Side-chain recognition between a nanobody and a flavodoxin domain

The target was a flavodoxin domain-containing protein from Eubacteriales, possibly represented here by just one of its domains. Its site combined helical surfaces, a loop and a short strand, offering a mixture of charged side chains, nonpolar side chains and exposed backbone.

Target sequence: METMIAYSSTHGSAAECAGWLQQMLNGAEIVDLKKRTVDPSPFDCVILGSSVYGGQIQQEVRSYCKRYLGILLQKPLGIYLTCLSREEAEIRRYLESGFPAELAGHLTSFCAPGGAIYFTKMNFLERNISKLLLNRFLKSQGEQTDGKTDYVSLSKEKMKEFAERMTEWEKVPR

The binder was a nanobody (VHH) with this starting sequence: DVQLQASGGGSVQAGGSLRLSCVASQNINSFNNMGWYRQVPGSQRERVALISRYSTLYAGSVEGRFTISRDNAKNSIYLQMNNLKPEDSAVYYCRADFLTAYWGQGTQVTVSS

The predicted pose of the binder on its target:
């Protein structure tokens, strides 16, 4: 069974998750949509990954979905979104606002493994905004950030469960 | 919290029919998919049928005999089981999937020779 993992992220959170999935799926093909586009037709299963910034999924993922909508609807489809939010309603809103309704209603599985704020990869404005947002998020947990150290809350365990659910769907023998 | 209530099991003769129902505590469009699994004592739970908003999937052993369907207004899915065979005897479980998997309590199906 051939699986494609196509992702986009600004600072690498979706890429890290794609690397985990490739190992868990024993050699799935990884495509960085910021660098190239690959036709999903030859693959038996597709996984799309995006980071969420400013409440928006990455434009490259949006464009990919529009371009290959008909093909994606014919295949088992998984989506994962990297974001800080732990609120189910907010995560659902990202899915529903970011993807065509037909694809969101076609998913084999969906995952939100957590997020990352890579302060070391940000400019001054990004760092200050991200520090405020991250401190607001961390306040409910009794923590705070210095705005300089990368914050990574990505869950490999959630990605493992997601990979397992995707392989259940991919097994469609007669 | 998601709650799934499965019902409709029972005893029938081989060749008979049963219809299983599963009612969710929330709008079923909020799940990626729902489905039916079954388990015979001493075996692992196996997938029978899945349904999402746009697709269905069947195990090869039940294709052509079983039909999964959904009713959004009743937050329910159904499994119509026709031409039942003794090997279809099992506890049937409803499952829903979003961010994690949710399971209902099982309902017993028994098919006599």
């Amino acid at each position: 069974m051939e699986t494609m993992i196509a992702y986009s992220s600004t600072h690498g959170s979706a890429a890290e998750c794609a690397g985990w999935l490739q190992q868990m799926l024993n050699g799935a093909e990884i495509v960085d949509l910021k660098k190239r586009t690959v036709d999903p037709s030859p693959f038996d299963c597709v996984i799309l990954g995006s980071s969420v910034y400013g409440g928006q999924i990455q434009q490259e993922v949006r464009s990919y979905c529009k371009r290959y909508l008909g093909i994606l609807l014919q295949k088992p489809l998984g989506i994962y979104l990297t974001c800080l939010s732990r609120e189910e309603a907010e995560i659902r809103r990202y899915l529903e606002s970011g993807f065509p309704a037909e694809l969101a209603g076609h998913l084999t599985s969906f995952c939100a493994p957590g997020g990352a704020i890579y302060f070391t990869k940000m400019n001054f404005l990004e760092r200050n905004i991200s520090k405020l947002l991250l401190n607001r998020f961390l306040k409910s947990q009794g923590e705070q950030t210095d705005g300089k150290t990368d914050y990574v809350s990505l869950s490999k365990e959630k990605m493992k469960e997601f990979a397992e659910r995707m392989t259940e769907w991919e097994k469609v023998p007669r | 919290d998601v709650q799934l209530q499965a019902s409709g099991g029972g005893s029938v003769q081989a060749g008979g029919s049963l219809r299983l129902s599963c009612v969710a505590s929330q709008n079923i469009n909020s799940f990626n998919n729902m489905g039916w699994y079954r388990q015979v004592p001493g075996s692992q739970r196996e997938r029978v049928a899945l349904i999402s908003r746009y697709s269905t999937l069947y195990a090869g052993s039940v294709e052509g005999r079983f039909t999964i369907s959904r009713d959004n207004a009743k937050n329910s899915i159904y499994l119509q089981m026709n031409n039942l065979k003794p090997e279809d005897s099992a506890v049937y479980y409803c499952r829903a999937d979003f961010l994690t998997a949710y399971w209902g309590q099982g309902t017993q199906v028994t098919v006599s020779s």

All structures and binding effects described here were predicted by computation, and none was measured. Residues are numbered sequentially along each chain, without an antibody numbering scheme.

At the start, the binder's CDR1 loop lay against target residues Leu107 to Ser109, and CDR2 met target Glu102, Gly105, His106 and Trp169. CDR3 packed around target Glu88 and Phe110 and formed salt bridges with target Arg165 and Glu168. In each round, a script made a replacement in the current lead, meaning the best design so far, and the result was compared with that lead.

1. Thr100Glu, in CDR3, ranked far better than the starting design and became the current lead. The threonine had only grazed target Arg165, and the glutamate found no steady partner. The binder shifted, bringing its Phe98 against target Ile91 and breaking the salt bridge between its Arg95 and target Glu168. A negative charge near target Arg165 may have been favorable, but the direct contacts did not explain so large a gain.

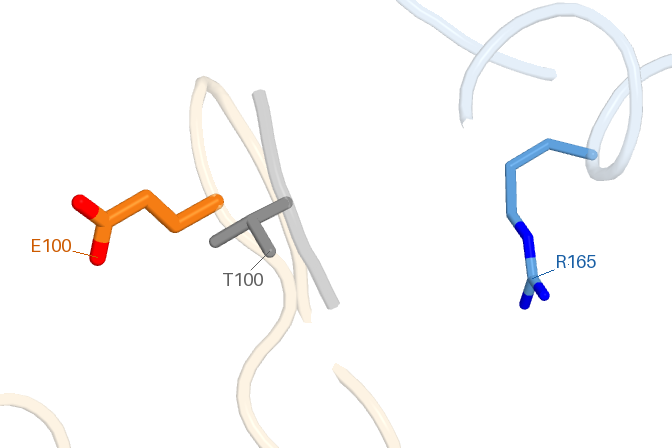
Thr100Glu beside target Arg165, with the old side chain in gray, the new one in orange and the target in blue. Each close-up shows one of several predicted models, with close polar atoms joined by dashes; the description keeps to bonds found in a majority of the models.

2. Asn33Asp, in CDR1, was predicted to bind far more weakly and was dropped. The asparagine had hydrogen-bonded to the backbone of target Leu107 and Thr108. The aspartate instead bonded to and lay against target Trp169, in a shifted pose that separated binder Tyr37 from target Glu168. An asparagine side chain can donate hydrogen bonds to backbone carbonyls, whereas a charged aspartate cannot, which probably mattered more than their similar shapes.

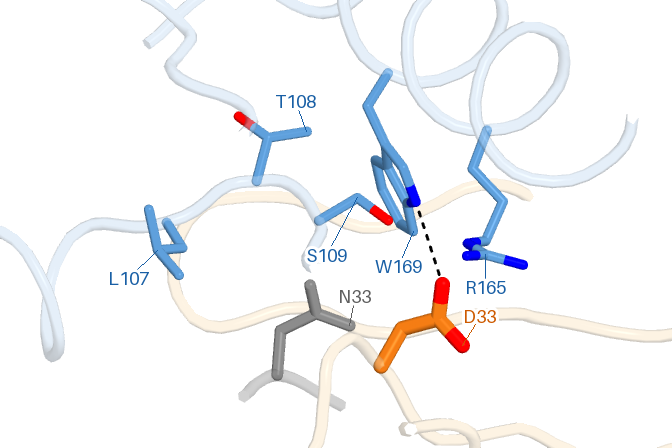
Asn33Asp with target Leu107, Thr108, Ser109, Arg165 and Trp169.

3. With Leu50Val in CDR2, the design ranked far worse, so the leucine stayed. It had rested against target Thr108 and Trp169, while valine made no lasting contact. The pose moved, and binder Tyr37 again lost target Glu168. Valine is also nonpolar but is one carbon shorter, suggesting that this position depended on reach.

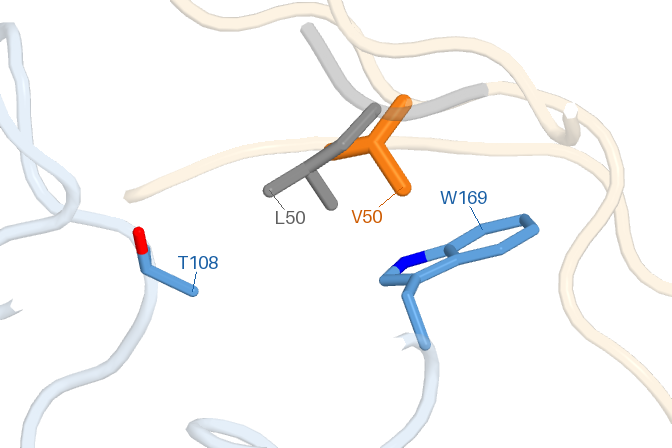
Leu50Val with target Thr108 and Trp169.

4. Arg53Lys, in CDR2, was predicted to diminish binding greatly and was not kept. Arginine had hydrogen-bonded to the backbone of target Ala104 and met target Gly105 through both packing and a backbone-to-backbone bond. Lysine merely brushed that glycine in an altered pose. Since the positive charge was conserved, the longer reach and multiple hydrogen-bond donors of arginine were probably what counted.

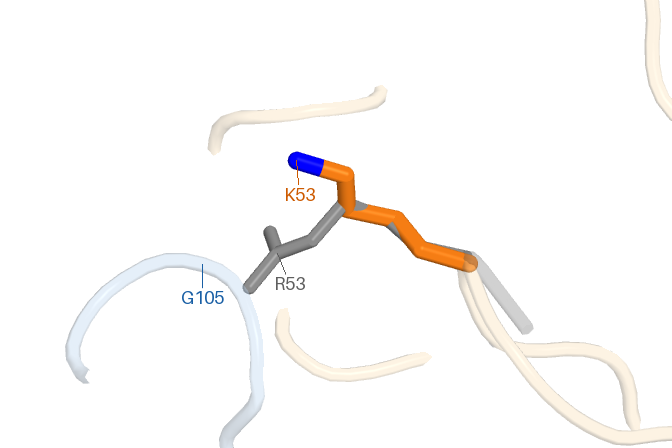
Arg53Lys near target Gly105, with the old binder laid onto the new pose.

5. Leu57Ile, in CDR2, made the design far less likely to bind, by the model, and was discarded. Isoleucine retained leucine's contact with target Trp169 and added target Lys171. Elsewhere, however, binder Asn32, Arg47 and Leu50 lost their packing against target Phe110, Glu168 and Thr108, respectively. Moving the side chain's branch closer to the backbone may have disturbed the surrounding fit.

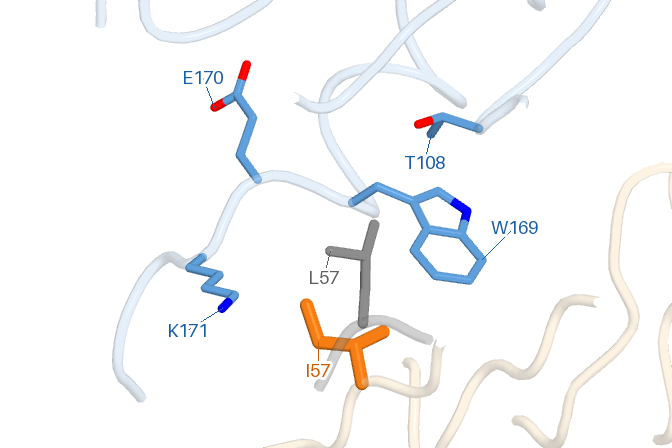
Leu57Ile among target Thr108, Trp169, Glu170 and Lys171.

6. Leu57Ala ranked far worse, leaving the current lead in place. Alanine still touched target Trp169, but binder Arg47 no longer did. Binder Leu50 also left target Thr108, and binder Ser52 lost its hydrogen bond to target Gly105. A lone methyl group apparently could not support the neighboring contacts as leucine had.

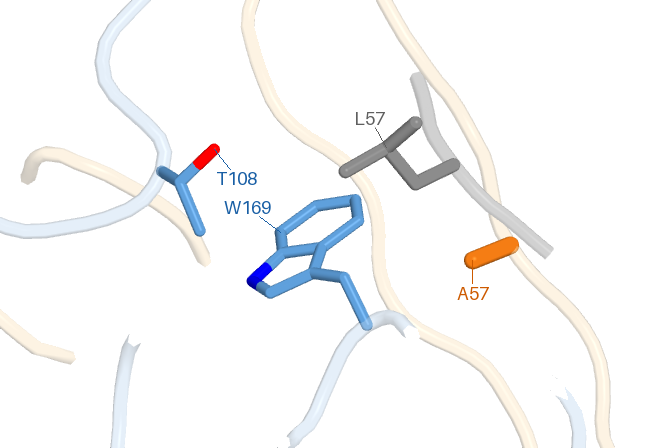
Leu57Ala with target Thr108 and Trp169.

7. The CDR2 replacement Tyr58Ser gave a design predicted to bind far more weakly, and it was set aside. Tyrosine had only skimmed target Trp169, and serine had no steady contact. Binder Arg47 exchanged a backbone hydrogen bond with target Glu168 for a salt bridge, while binder Phe98 lost target Ile91. The direct contacts did not account for the penalty, though the ring may have supported the binder's own structure.

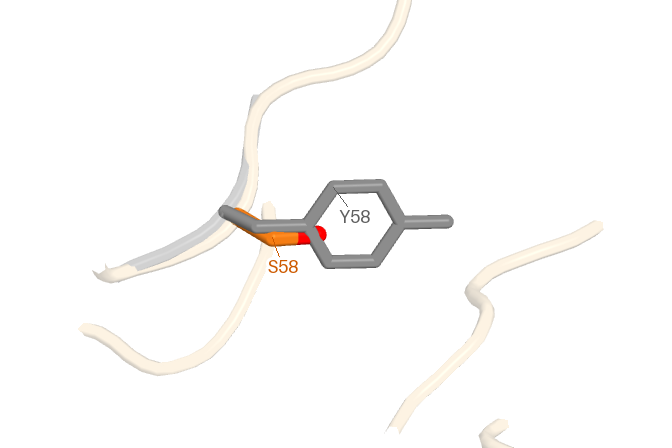
Tyr58Ser, with the old binder laid onto the new pose and no target residue close enough to draw.

8. Asp97Leu, in CDR3, was predicted to boost binding and joined Thr100Glu in the current lead. The aspartate had formed a salt bridge with target Arg165 in the starting design, but by now it had no steady partner. Leucine packed against target Ser109 and Arg165, whose side chain has a nonpolar stem. Exchanging an unpaired charge for packing seemed to outweigh the loss of contact between binder Asn32 and target Phe110, and between binder Phe98 and target Ile91.

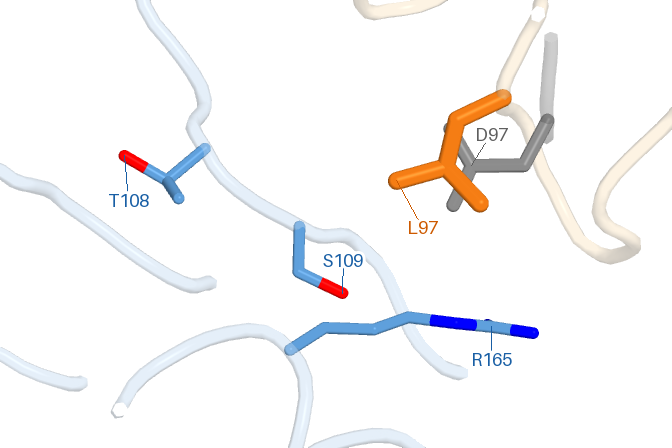
Asp97Leu with target Thr108, Ser109 and Arg165.

9. Leu57Gly ranked worse and was not carried forward. Having no side chain, glycine kept only marginal contact with target Trp169, where leucine had packed. Binder Leu50 lost target Thr108, as it had with isoleucine or alanine at position 57, suggesting that the two binder leucines worked as one patch.

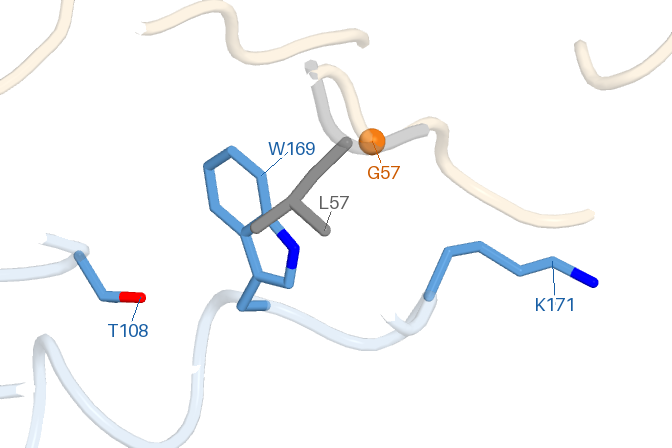
Leu57Gly with target Thr108, Trp169 and Lys171.

10. By the model, Tyr54Trp in CDR2 left the nanobody far less likely to bind, and tyrosine was retained. Tyrosine had lain against target Glu102 and Gly105, with a backbone-to-backbone hydrogen bond to the latter. Tryptophan settled on target His106 instead, and in the shifted pose binder Arg53 also lost its backbone bond to target Gly105. The larger ring system probably prevented the two loops from pairing closely.

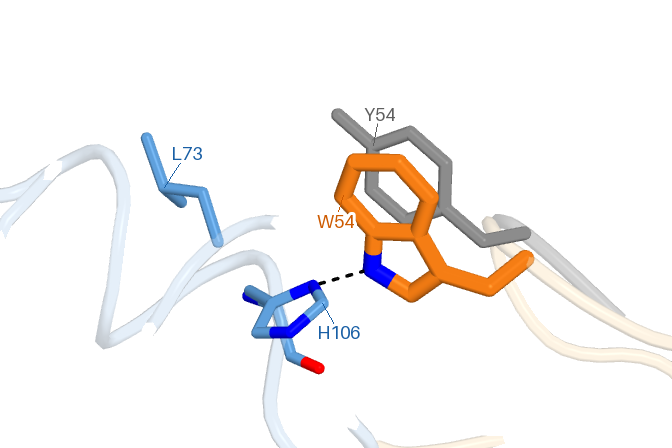
Tyr54Trp with target Leu73 and His106, the old binder superimposed on the new pose.

11. Ser52Asp, in CDR2, was predicted to diminish binding and was dropped. Serine's hydrogen bond to the backbone of target Gly105 gave way to simple packing. Binder Tyr54 and Ser55 lost their hydrogen bonds to target Gly105 and His106, respectively. A charged acceptor in place of a small hydroxyl donor appeared to unsettle the local network.

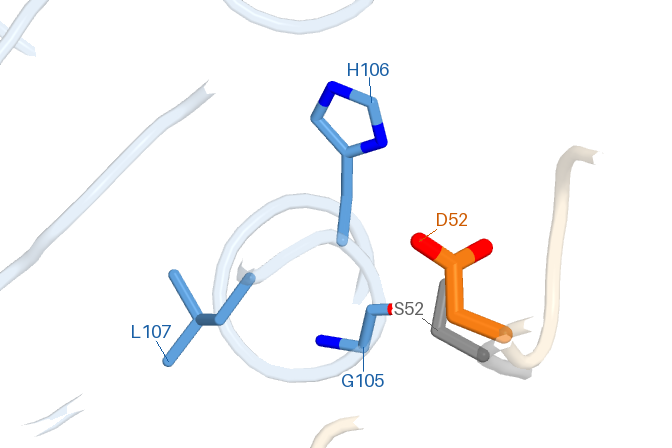
Ser52Asp beside target Gly105, His106 and Leu107.

12. Asn32Val, in CDR1, was predicted to bind more tightly, making the current lead Asn32Val+Asp97Leu+Thr100Glu. Asparagine had packed against target Leu107 alone, whereas valine reached both Leu107 and Phe110. A small hydrophobic side chain plausibly suited these nonpolar neighbors better than an amide did, even though binder Leu97 lost its contact with target Ser109.

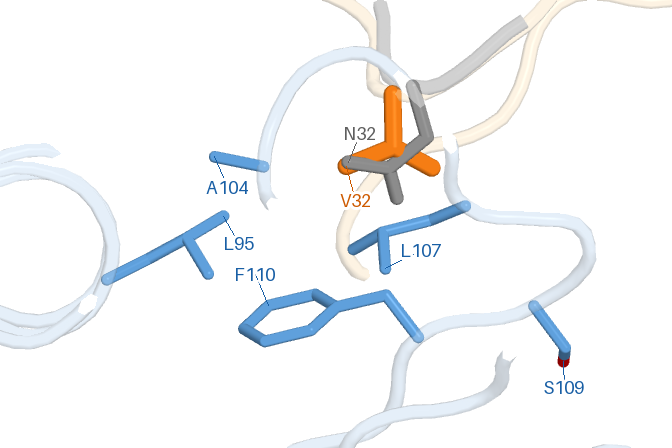
Asn32Val among target Leu95, Ala104, Leu107, Ser109 and Phe110.

13. Asn33Asp, tried on the updated lead, ranked far worse and was discarded. This time aspartate formed a salt bridge with target Arg165 and touched target Trp169. The asparagine's bonds to the backbone of target Leu107 and Thr108 disappeared, the pose shifted, and binder Tyr37 lost target Glu168. Even a new charge pair apparently could not make up for the backbone anchor.

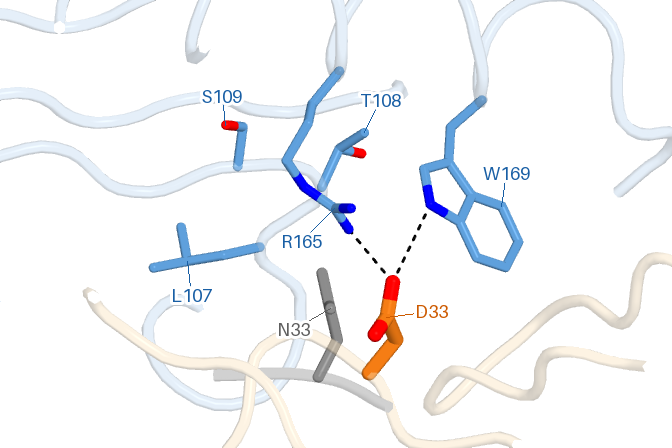
Asn33Asp in the updated lead, with target Leu107, Thr108, Ser109, Arg165 and Trp169.

14. Ser55Phe, in CDR2, was predicted to bind more weakly, so serine stayed. Its hydroxyl had hydrogen-bonded to target His106, while phenylalanine offered only packing against target His106 and Leu107. Binder Tyr54 lost its backbone bond to target Gly105, and binder Leu50 and Ser52 lost packing contacts, which suggested crowding by the ring.

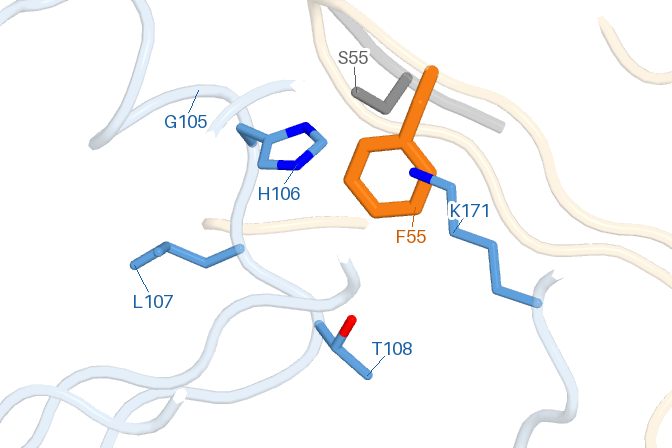
Ser55Phe with target Gly105, His106, Leu107, Thr108 and Lys171.

15. Leu57Arg ranked about the same and did not displace the current lead. Arginine preserved the packing against target Trp169 and also reached target Pro76, while binder Ser52 lost contact with target His106. Its long, flexible stem may have stood in for leucine. Unlike the earlier replacements here, it spared the contact between binder Leu50 and target Thr108.

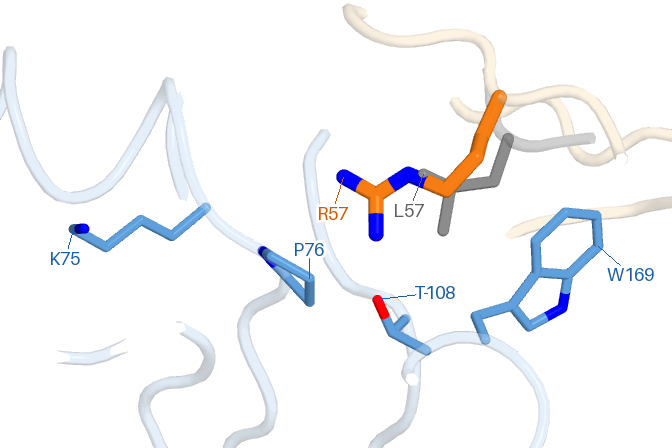
Leu57Arg with target Lys75, Pro76, Thr108 and Trp169.

16. Phe98Leu, in CDR3, made binding far less likely, by the model, and was rejected. Phenylalanine had spanned target Glu88, Ile91, Arg92 and Phe110, linking helix and strand. The leucine variant could not be placed reliably on the target, so its contacts were unknown. The broad aromatic ring probably served as an anchor that the smaller side chain could not supply.

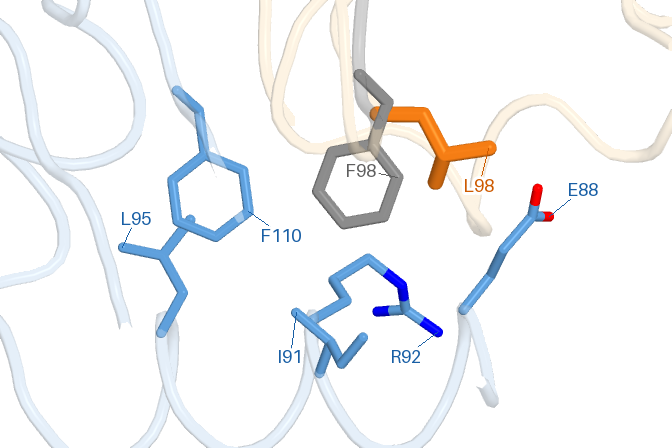
Phe98Leu with target Glu88, Ile91, Arg92, Leu95 and Phe110.

17. Tyr54Phe left predicted binding essentially unchanged, and the current lead kept tyrosine. Phenylalanine reproduced both the packing against target Glu102 and Gly105 and the backbone bond to that glycine. Taken with the tryptophan result, this implied that ring size mattered and the hydroxyl contributed little.

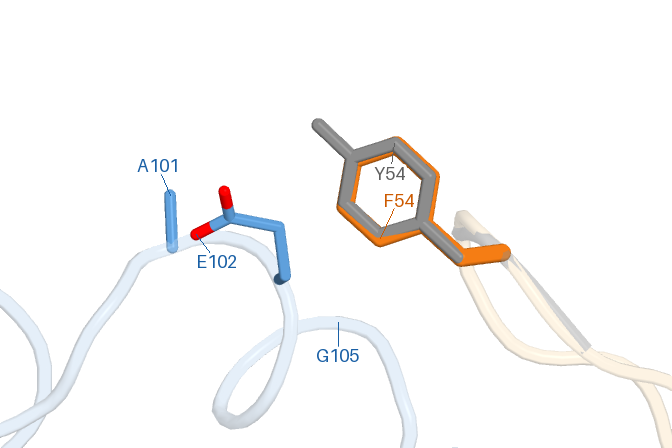
Tyr54Phe beside target Ala101, Glu102 and Gly105.

18. Ser55Tyr ranked worse and was not adopted. Serine had engaged only target His106, whereas tyrosine hydrogen-bonded to the target backbone from His106 to Thr108 and to the Thr108 side chain. CDR3 gained packing too. Yet, as with phenylalanine, binder Leu50, Ser52 and Tyr54 lost contacts with target Thr108, His106 and Gly105, respectively. Bulk here seemed to cost more than the added bonds returned.

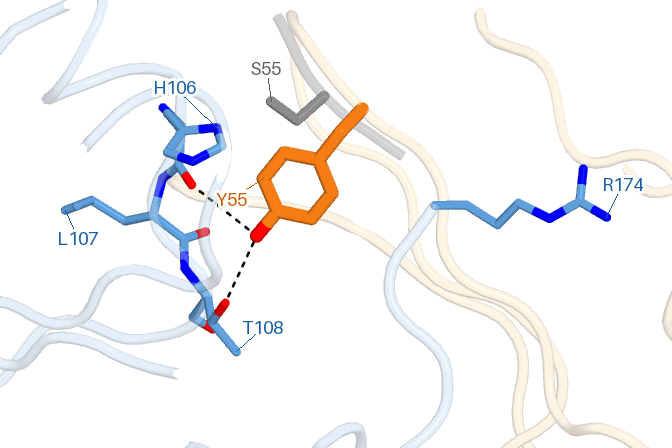
Ser55Tyr with target His106, Leu107, Thr108 and Arg174.

The best design overall was Asn32Val+Asp97Leu+Thr100Glu. It ranked far better than the start, and its interface was predicted with confidence.

Final sequence: DVQLQASGGGSVQAGGSLRLSCVASQNINSFVNMGWYRQVPGSQRERVALISRYSTLYAGSVEGRFTISRDNAKNSIYLQMNNLKPEDSAVYYCRALFLEAYWGQGTQVTVSS

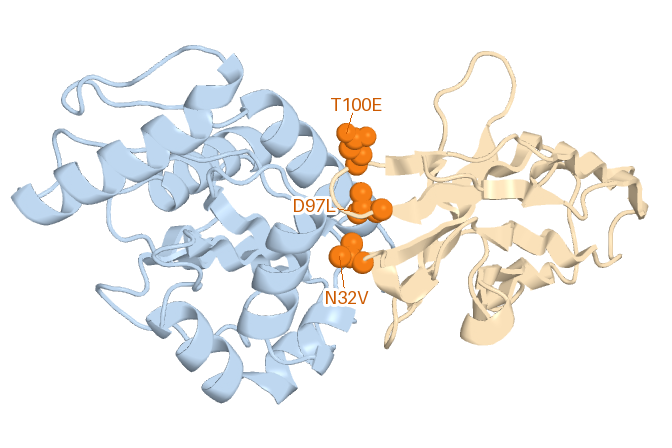
The whole final complex, with the target in pale blue, the binder in pale orange and the side chains that differ from the start as orange spheres.

Against this target, the predictions favored nonpolar packing from CDR1 and CDR3. Binder Phe98, accompanied by Leu99, covered target Glu88, Ile91 and Phe110, and leucine could not replace its ring. Valine at binder position 32 suited target Leu107 and Phe110, and leucine at 97 suited target Arg165. Glutamate was strongly preferred to threonine at binder position 100, although it had no steady partner.

Along the target's loop from Gly105 to Thr108, the predictions favored hydrogen bonds, mostly to backbone. These came from binder Asn33 and Arg53, small serines at 52 and 55, and the main chain of position 54, where tyrosine or phenylalanine fitted. Target Trp169 called for side chains with reach: leucine at binder position 50, and leucine or arginine at 57. Binder framework residues Tyr37 and Arg47 held target Glu168 but were never varied, and binder Tyr58 was worth keeping despite its scant contact.

The predictions disfavored aspartate at binder positions 33 and 52, lysine at 53, tryptophan at 54, aromatic bulk at 55, and short or beta-branched side chains facing target Trp169. New contacts in these places generally did not pay when they came at the expense of the existing backbone bonds and neighboring packing.